# Side-chain swaps in a minibinder for an abasic site processing protein

The target is an abasic site processing protein from Halieaceae, or possibly one domain of it.

Target sequence: MASKVLQTRPMCGRYVLTVNNRPELKTLGIEVRDRFNIAPQTEVLVLDETETPVLKPWDYSPSWADPAMHLINARSETLRQKPAFRGAKRCVFLADGWYEWHRDHRGKTPYYHHLGQELLYFAGIYNETSGCAIVTREAHDNLQFVHHRQPVLLESRAVPHWLEGHDLFASAISHQVECYPVSQAVNSPGNDGPSLIDPRQYQPTSSPTPALGESGDLFD

Starting binder, 66 residues: FSKEALAAFLARRLIASYDFRGWSREQVREFARRKVRKRFPDASEEEFERLMEIVMGIIRKQLRGE

Predicted complex (target, then binder):
């Protein structure tokens, strides 16, 4: 029954967007600020189907759903088949990078994924009566060692085509993504700040610690 | 967001999404005009021209000063 504890890190469920060093985002004003630990259920910056930047909840929860649903991801493999996504509009999440956790016998290690200084574009969907969700895919070979899923990444020039309805689920961009381990501080969604993406804050475990030290979080 | 901020954002999106090398200035302006009309369909003609000045200013600066 411990598996029903609210997860703080579902797959493709944490990311970074910095705006102060990005002229294209800085013009949007004070309402958009640097965030190093963007979590589900918060307002996030996306481009809607007209490429207009808007803030929407990261929580795809259409009012017609019975039972109620709260999705932060939509799998690209079944996007067109699932009734939940019928009539959904397309959007694009903006990100500097994202976190994904590598699970092994010693625990879970967060890895920050990025494309250098380049802005990433995640394919997304939203509903007029609700928020938005990231479209996901099987992780590219170079990223599989961390986790088997990744966001669908769009090249900047592909953004308008995605928004018009073209399915652009494979992209060479994934091949260029790099990642590195970061501090466990990112696990707590209340933590924020540039130290979260600083690789020098990572402290690897030099020997196995007892696996049962934290019962409610032994699988986080 | 203000219309001015949205127009500036649109201009940078156009530069990021399209390769304007080899385009004439007229071709770029006509392309941008269509995009601005689409994004701001309710703008008055005075407002539309002001937004166009913002968009074209950014595009020209980016094409010149990389």
């Amino acid at each position: 029954m411990a598996s029903k504890v609210l997860q703080t890190r579902p797959m493709c469920g944490r990311y970074v967007l910095t705006v102060n060093n990005r002229p294209e985002l800085k013009t949007l004003g004070i309402e958009v600020r640097d965030r190093f630990n963007i979590a589900p259920q918060t307002e996030v910056l996306v481009l809607d189907e007209t490429e207009t930047p808007v803030l929407k909840p990261w929580d795809y929860s259409p009012s017609w759903a019975d039972p109620a649903m709260h999705l932060i991801n939509a799998r690209s493999e079944t996007l067109r088949q699932k009734p939940a996504f019928r009539g959904a509009k397309r959007c694009v999440f903006l990100a500097d990078g994202w976190y994904e956790w590598h699970r092994d016998h010693r625990g879970k290690t967060p890895y920050y994924h990025h494309l250098g200084q380049e802005l990433l574009y995640f394919a997304g969907i939203y509903n007029e009566t609700s928020g938005c969700a990231i479209v996901t895919r099987e992780a590219h070979d170079n990223l599989q060692f961390v986790h088997h899923r990744q966001p669908v990444l769009l090249e900047s020039r592909a953004v308008p085509h995605w928004l018009e309805g073209h399915d652009l689920f494979a992209s060479a961009i994934s091949h260029q993504v790099e990642c590195y381990p970061v501090s466990q501080a990112v696990n707590s969604p209340g933590n924020d700040g540039p130290s979260l993406i600083d690789p020098r804050q990572y402290q690897p475990t030099s020997s196995p610690t007892p696996a049962l030290g934290e019962s409610g979080d032994l699988f986080d | 967001f203000s219309k001015e901020a949205l127009a500036a954002f649109l201009a940078r999106r156009l530069i990021a999404s399209y390769d304007f090398r080899g385009w004439s200035r007229e071709q770029v302006r006509e392309f941008a005009r269509r995009k601005v009309r689409k994004r701001f369909p309710d703008a008055s003609e005075e407002e539309f021209e002001r937004l166009m000045e913002i968009v074209m200013g950014i595009i020209r600066k980016q094409l010149r000063g990389e």

The site on the target combines a helical stretch (P23 to L28), nonpolar strand residues (L45, L47, P53), the nearby E51 and Y121, and another helical stretch (S156 to P160). The binder meets it mainly through its first helix.

All structures and binding changes here are computed, and none has been checked by experiment. Each step alters the parent sequence, the best binder so far, and is compared with it.

## Step 1: L6E+F9R+A16Y

Binder L6 rests on target P53, and F9 sits among target E24, L25, L28, L47 and P53. The binder's A16 backbone hydrogen-bonds to target S156. The predicted effect is strongly negative, and the parent stays. No reliable pose emerges. Putting charges on a largely nonpolar surface is a plausible cause, though the swaps cannot be judged separately.

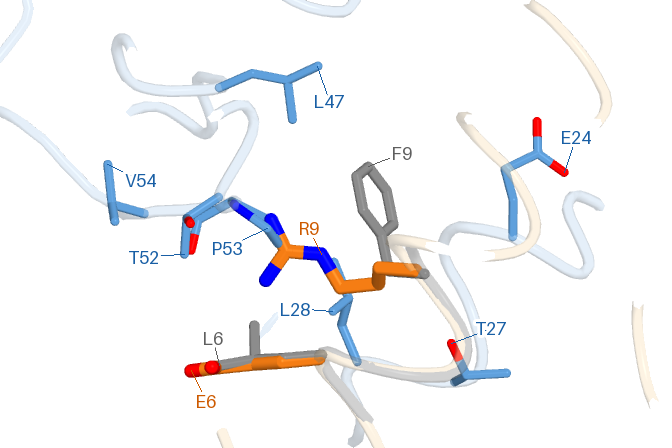
F9R and L6E laid onto the parent's pose near target L28, L47 and P53, with old side chains gray, new ones orange and target residues blue. Only one of the repeated predictions is pictured each time, with dashes for its possible hydrogen bonds; the description keeps to bonds found in a majority of the models.

## Step 2: F9I

This time only binder F9 changes, at its place against target L25, L28, L47 and P53. The swap is expected to hurt badly and is dropped. The model cannot place the binder with confidence. Isoleucine is also hydrophobic, so the reach and flat shape of the ring probably matter.

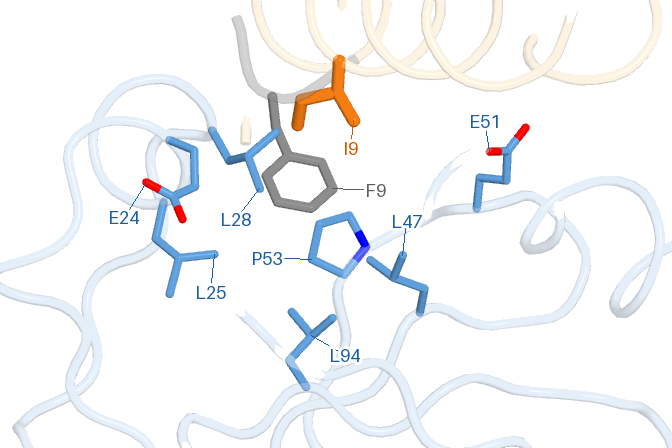
F9I with target L25, L28, L47 and P53.

## Step 3: A8L

Binder A8 touches target T27. Predicted binding is essentially unchanged, so alanine stays. Leucine touches the same residue, suggesting that extra bulk finds little more to cover.

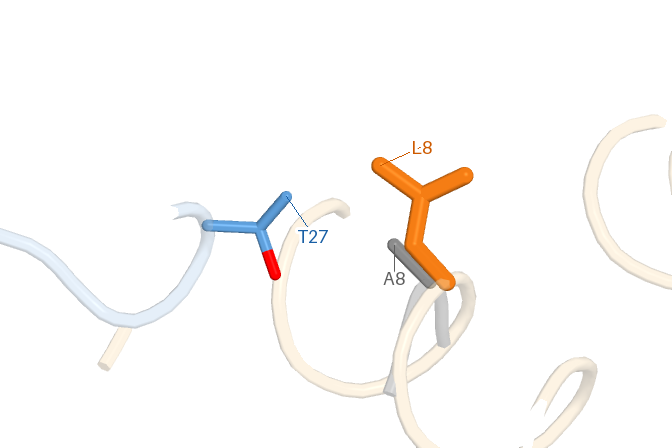
A8L beside target T27.

## Step 4: R13A

Binder R13 forms a salt bridge with target E51, hydrogen-bonds to S156 and leans on V159. The swap is predicted to diminish binding sharply and is discarded. No dependable pose remains. Alanine removes both charge and length, and may simply be too short to reach the target.

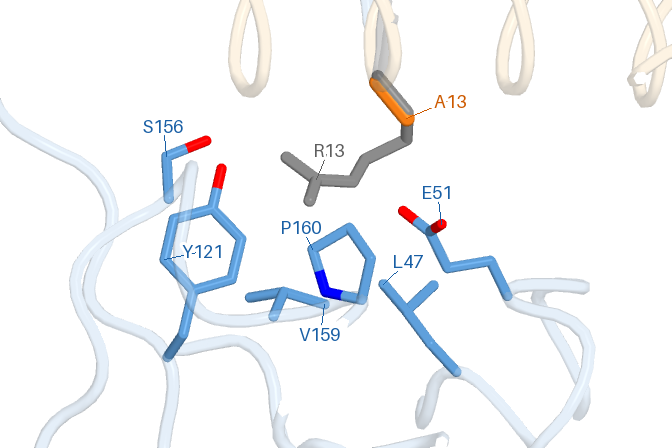
R13A laid onto the parent's pose near target E51, S156 and V159.

## Step 5: A16G

Binder A16 hydrogen-bonds to target S156 through its backbone. The predicted effect is neutral, and the parent is retained. Glycine makes the same bond, so the methyl group appears dispensable.

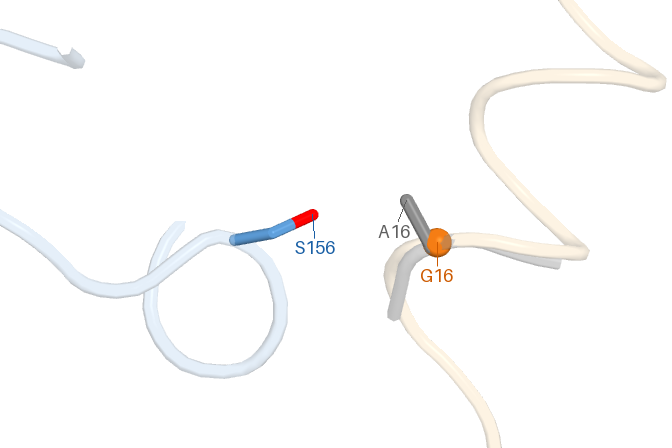
A16G beside target S156.

## Step 6: F1W+F9Y+R13L

Binder F1 lies against target L28, V32, L45 and P53, while F9 contacts the leucine-rich patch and R13 reaches target E51 and S156. Together the swaps are expected to hurt severely, and none is kept. The pose becomes uncertain. A larger ring, a buried hydroxyl or a shorter side chain at 13 could each be responsible.

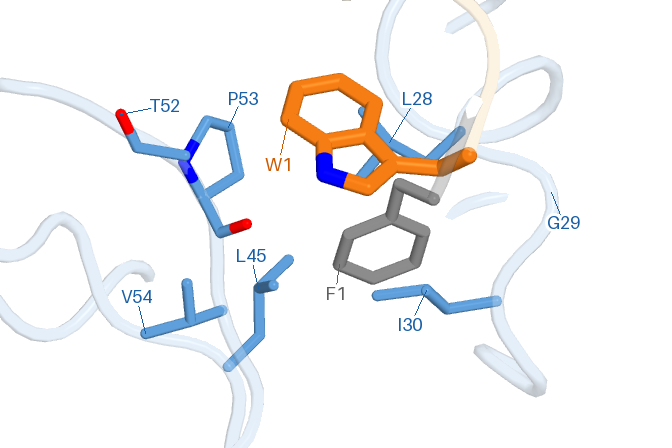
F1W with target L28, L45, P53 and V54.

## Step 7: A5L

Binder A5 sits against target L28. The predicted effect is negative, so the parent stands. The variant has no trustworthy pose, perhaps because leucine needs more room than this close approach allows.

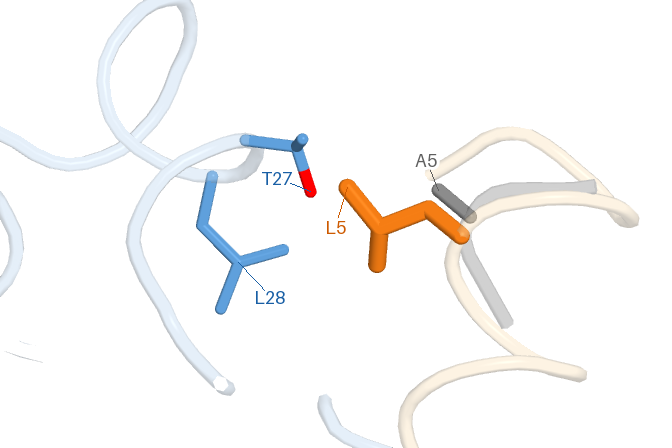
A5L with target T27 and L28.

## Step 8: S17Q

Binder S17 hydrogen-bonds to the target's S156 backbone and touches P160. Predicted binding holds steady, and the swap is not adopted. Q17 bonds to target E51 and, through its backbone, to R157, but binder R13 and A16 lose backbone bonds involving target S156. The gains and losses may cancel.

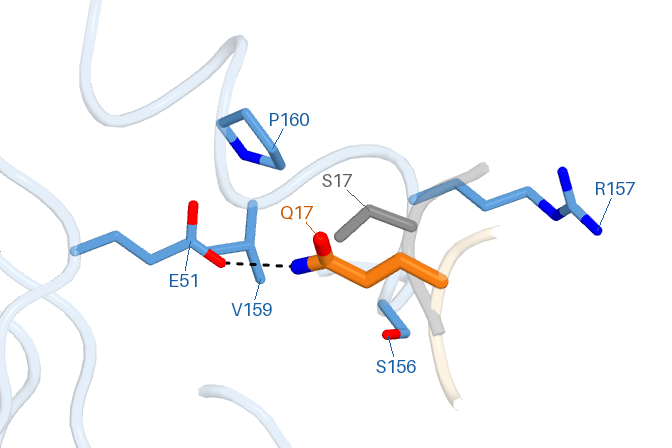
S17Q with target E51, S156, R157 and P160.

## Step 9: R12F

Binder R12 lies along target P23 and E24 without a salt bridge. The swap is predicted to boost binding and enters the parent sequence. F12 keeps those contacts and adds target T27, although binder R39 loses its salt bridge to target E51. A nonpolar side chain likely covers this helix surface better than an unpaired charge does.

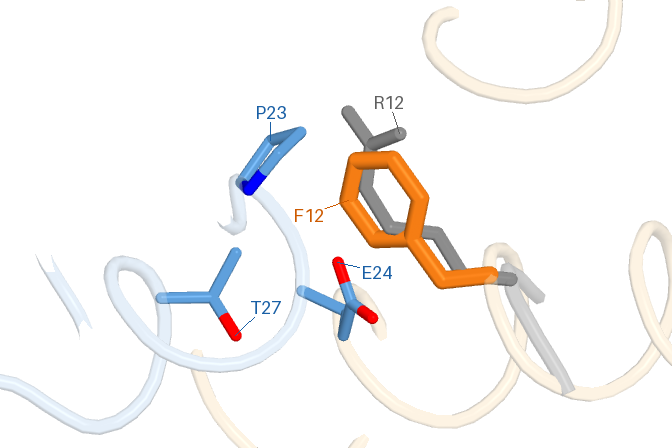
R12F with target P23, E24 and T27.

## Step 10: A16K

In the new parent, binder A16 still offers its backbone to target S156. The swap is expected neither to help nor to hurt, and is left out. Lysine preserves the bond, and its charge finds no steady partner.

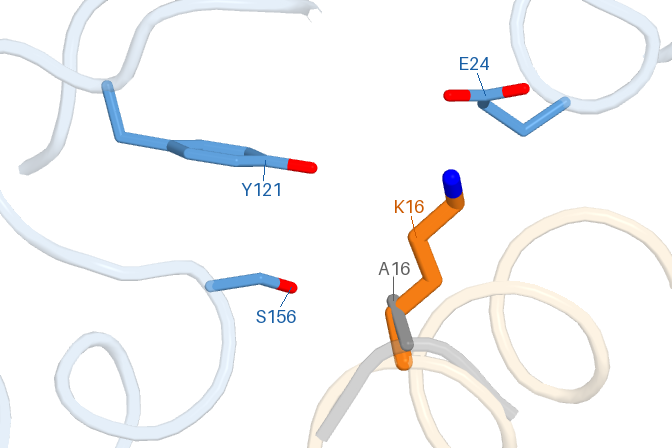
A16K with target E24, Y121 and S156.

## Step 11: R13M

Binder R13 now pairs with target E51, hydrogen-bonds to Y121 and S156, and touches V159. The predicted effect is about nil, so arginine remains. M13 nestles against target L47 and Y121, while binder S17 and Y18 gain contact with target P160. Nonpolar contact from a long side chain apparently compensates for the lost polar bonds, as alanine could not.

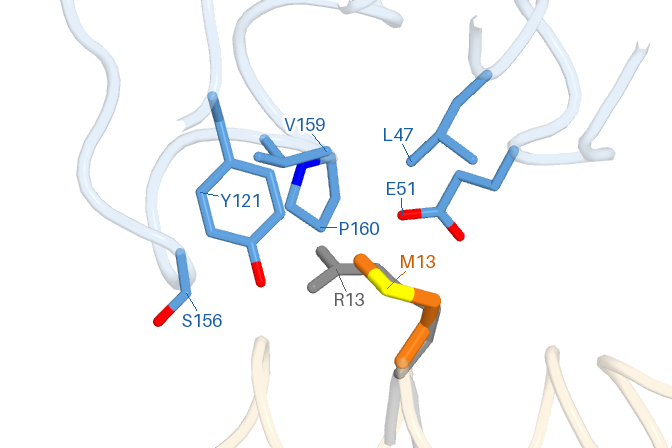
R13M with target L47, E51, Y121 and S156.

## Step 12: A5G+I15V+S17F

Binder A5 touches target L28, I15 has no steady target contact, and S17 only grazes target E51, S156, R157 and P160. The predicted effect is positive, and all three swaps pass into the parent.

F17 settles among target L47, Y121, S156, V159 and P160. The G5 backbone hydrogen-bonds to target T27, while V15 makes no lasting contact. Binder R13 switches its salt bridge from target E51 to E24, and binder Y18 bonds to target E51. Closer approach at 5 and more nonpolar burial at 17 may both contribute, but neither is isolated.

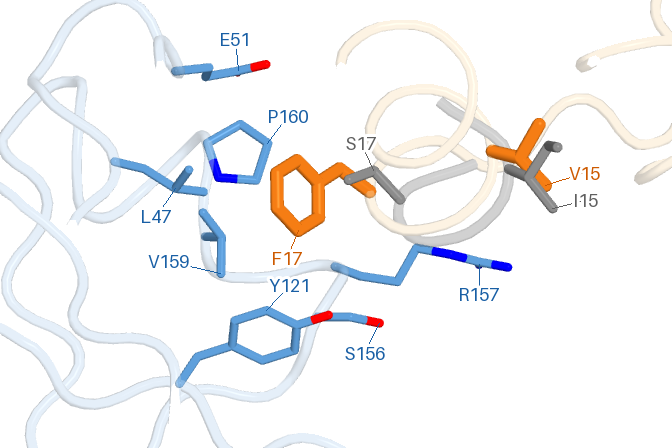
S17F and I15V with target L47, Y121, V159 and P160.

## Step 13: A16K

Lysine is tried in this updated parent, where the binder's A16 backbone bonds to target S156. Again predicted binding barely moves, and alanine is kept. K16 adds a bond to target R157, also through its backbone, which suggests that side-chain identity matters little.

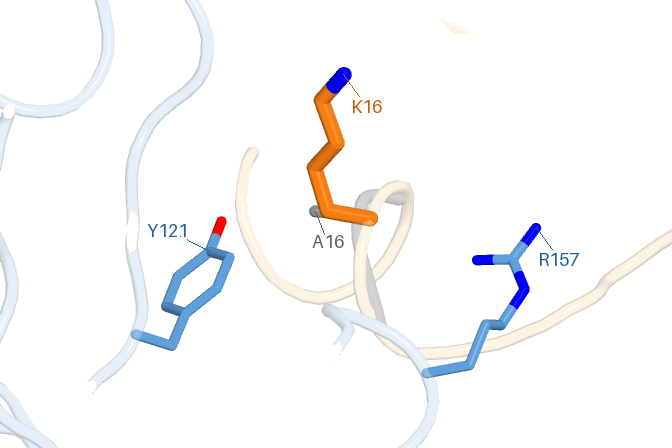
A16K with target Y121 and R157.

## Step 14: R25E

Binder R25, in the second helix, has no steady contact with the target. The charge reversal is predicted to make no real difference and is set aside. E25 also stays clear. Elsewhere, binder D19 loses a salt bridge to target R157 while binder A16 gains a backbone bond to it, possibly an even trade.

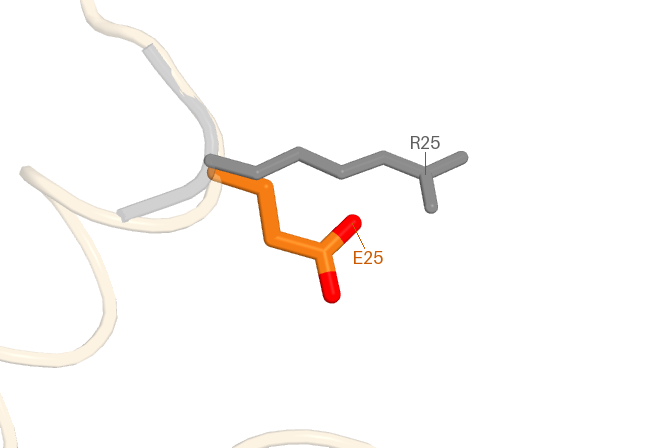
R25E, with no target residue close enough to draw.

## Step 15: F17L

Binder F17 contacts target L47, Y121, S156, V159 and P160. The predicted effect is neutral, and phenylalanine stays. L17 reaches only P160, but binder F1 gains target L45 and V54, and binder R13 returns to target E51. These shifts may offset the loss, so the ring does not appear essential.

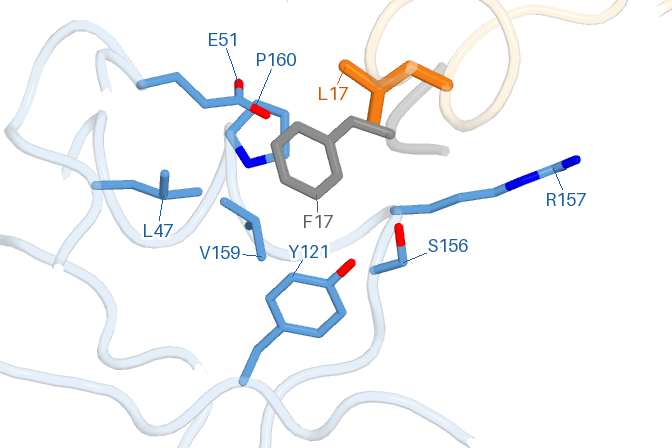
F17L with target L47, Y121, V159 and P160.

## Step 16: F12L

Binder F12 covers target P23, E24 and T27. Binding is expected to stay about level, and the parent is unchanged. L12 touches only E24. The earlier gain at this position may therefore owe more to replacing arginine with something nonpolar than to the ring itself.

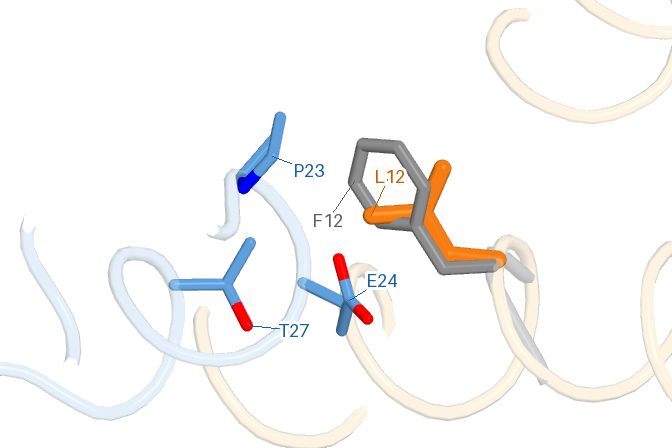
F12L with target P23, E24 and T27.

## Step 17: R13M

Binder R13 now forms a salt bridge with target E24 and a hydrogen bond with Y121. This time methionine is expected to help, and it joins the parent. M13 rests against target E24, and binder A16 gains a backbone bond to target R157. The contacts alone do not explain the gain. With F17 nearby, the surroundings may now favor an uncharged side chain more than in step 11.

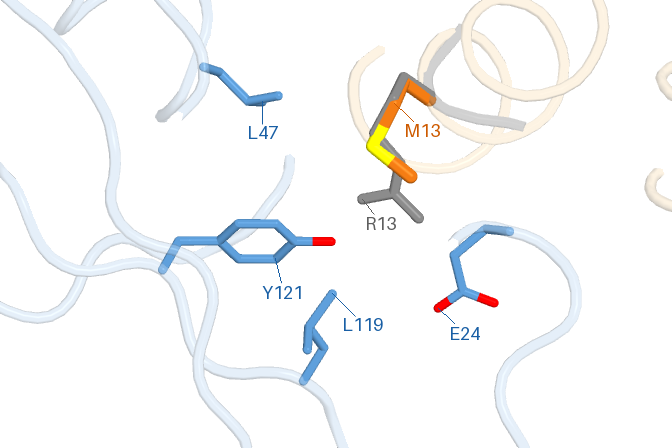
R13M with target E24, L47, L119 and Y121.

## The resulting binder

The best design carries A5G+R12F+R13M+I15V+S17F. It has a confidently modelled interface and is predicted to bind far better than the starting sequence.

Final sequence: FSKEGLAAFLAFMLVAFYDFRGWSREQVREFARRKVRKRFPDASEEEFERLMEIVMGIIRKQLRGE

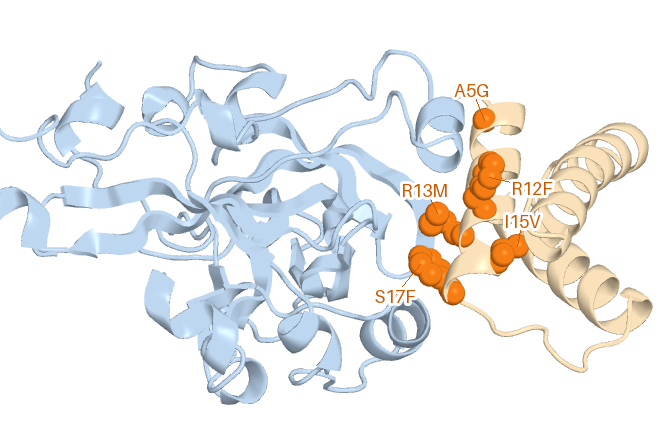
The whole final complex, with the target pale blue, the binder pale orange and the side chains that differ from the start as orange spheres.

## What this target wants

The predictions favor a largely nonpolar face on the binder's first helix. Binder F9 is central, against target L28, L47 and P53, and is flanked by binder F1 and L6, which were changed only in combinations. Binder position 12 suits phenylalanine or leucine beside target E24. Position 13 favors a long side chain, with methionine matching or beating arginine depending on its neighbors. Position 17 accepts phenylalanine or leucine near target P160, and position 5 favors a small residue.

Polar contacts complete the modelled interface: the binder's G5 backbone with target T27, its A16 backbone with target S156 and R157, its Y18 with target E51, and its R39 with target T50 to T52. Binder positions 8, 16 and 25 are indifferent to the single swaps tried.

The predictions argue against replacing binder F9, even with isoleucine, trimming position 13 to alanine, or adding bulk at position 5. Charges at 6 and 9 are also suspect, though they were tested only together with another swap.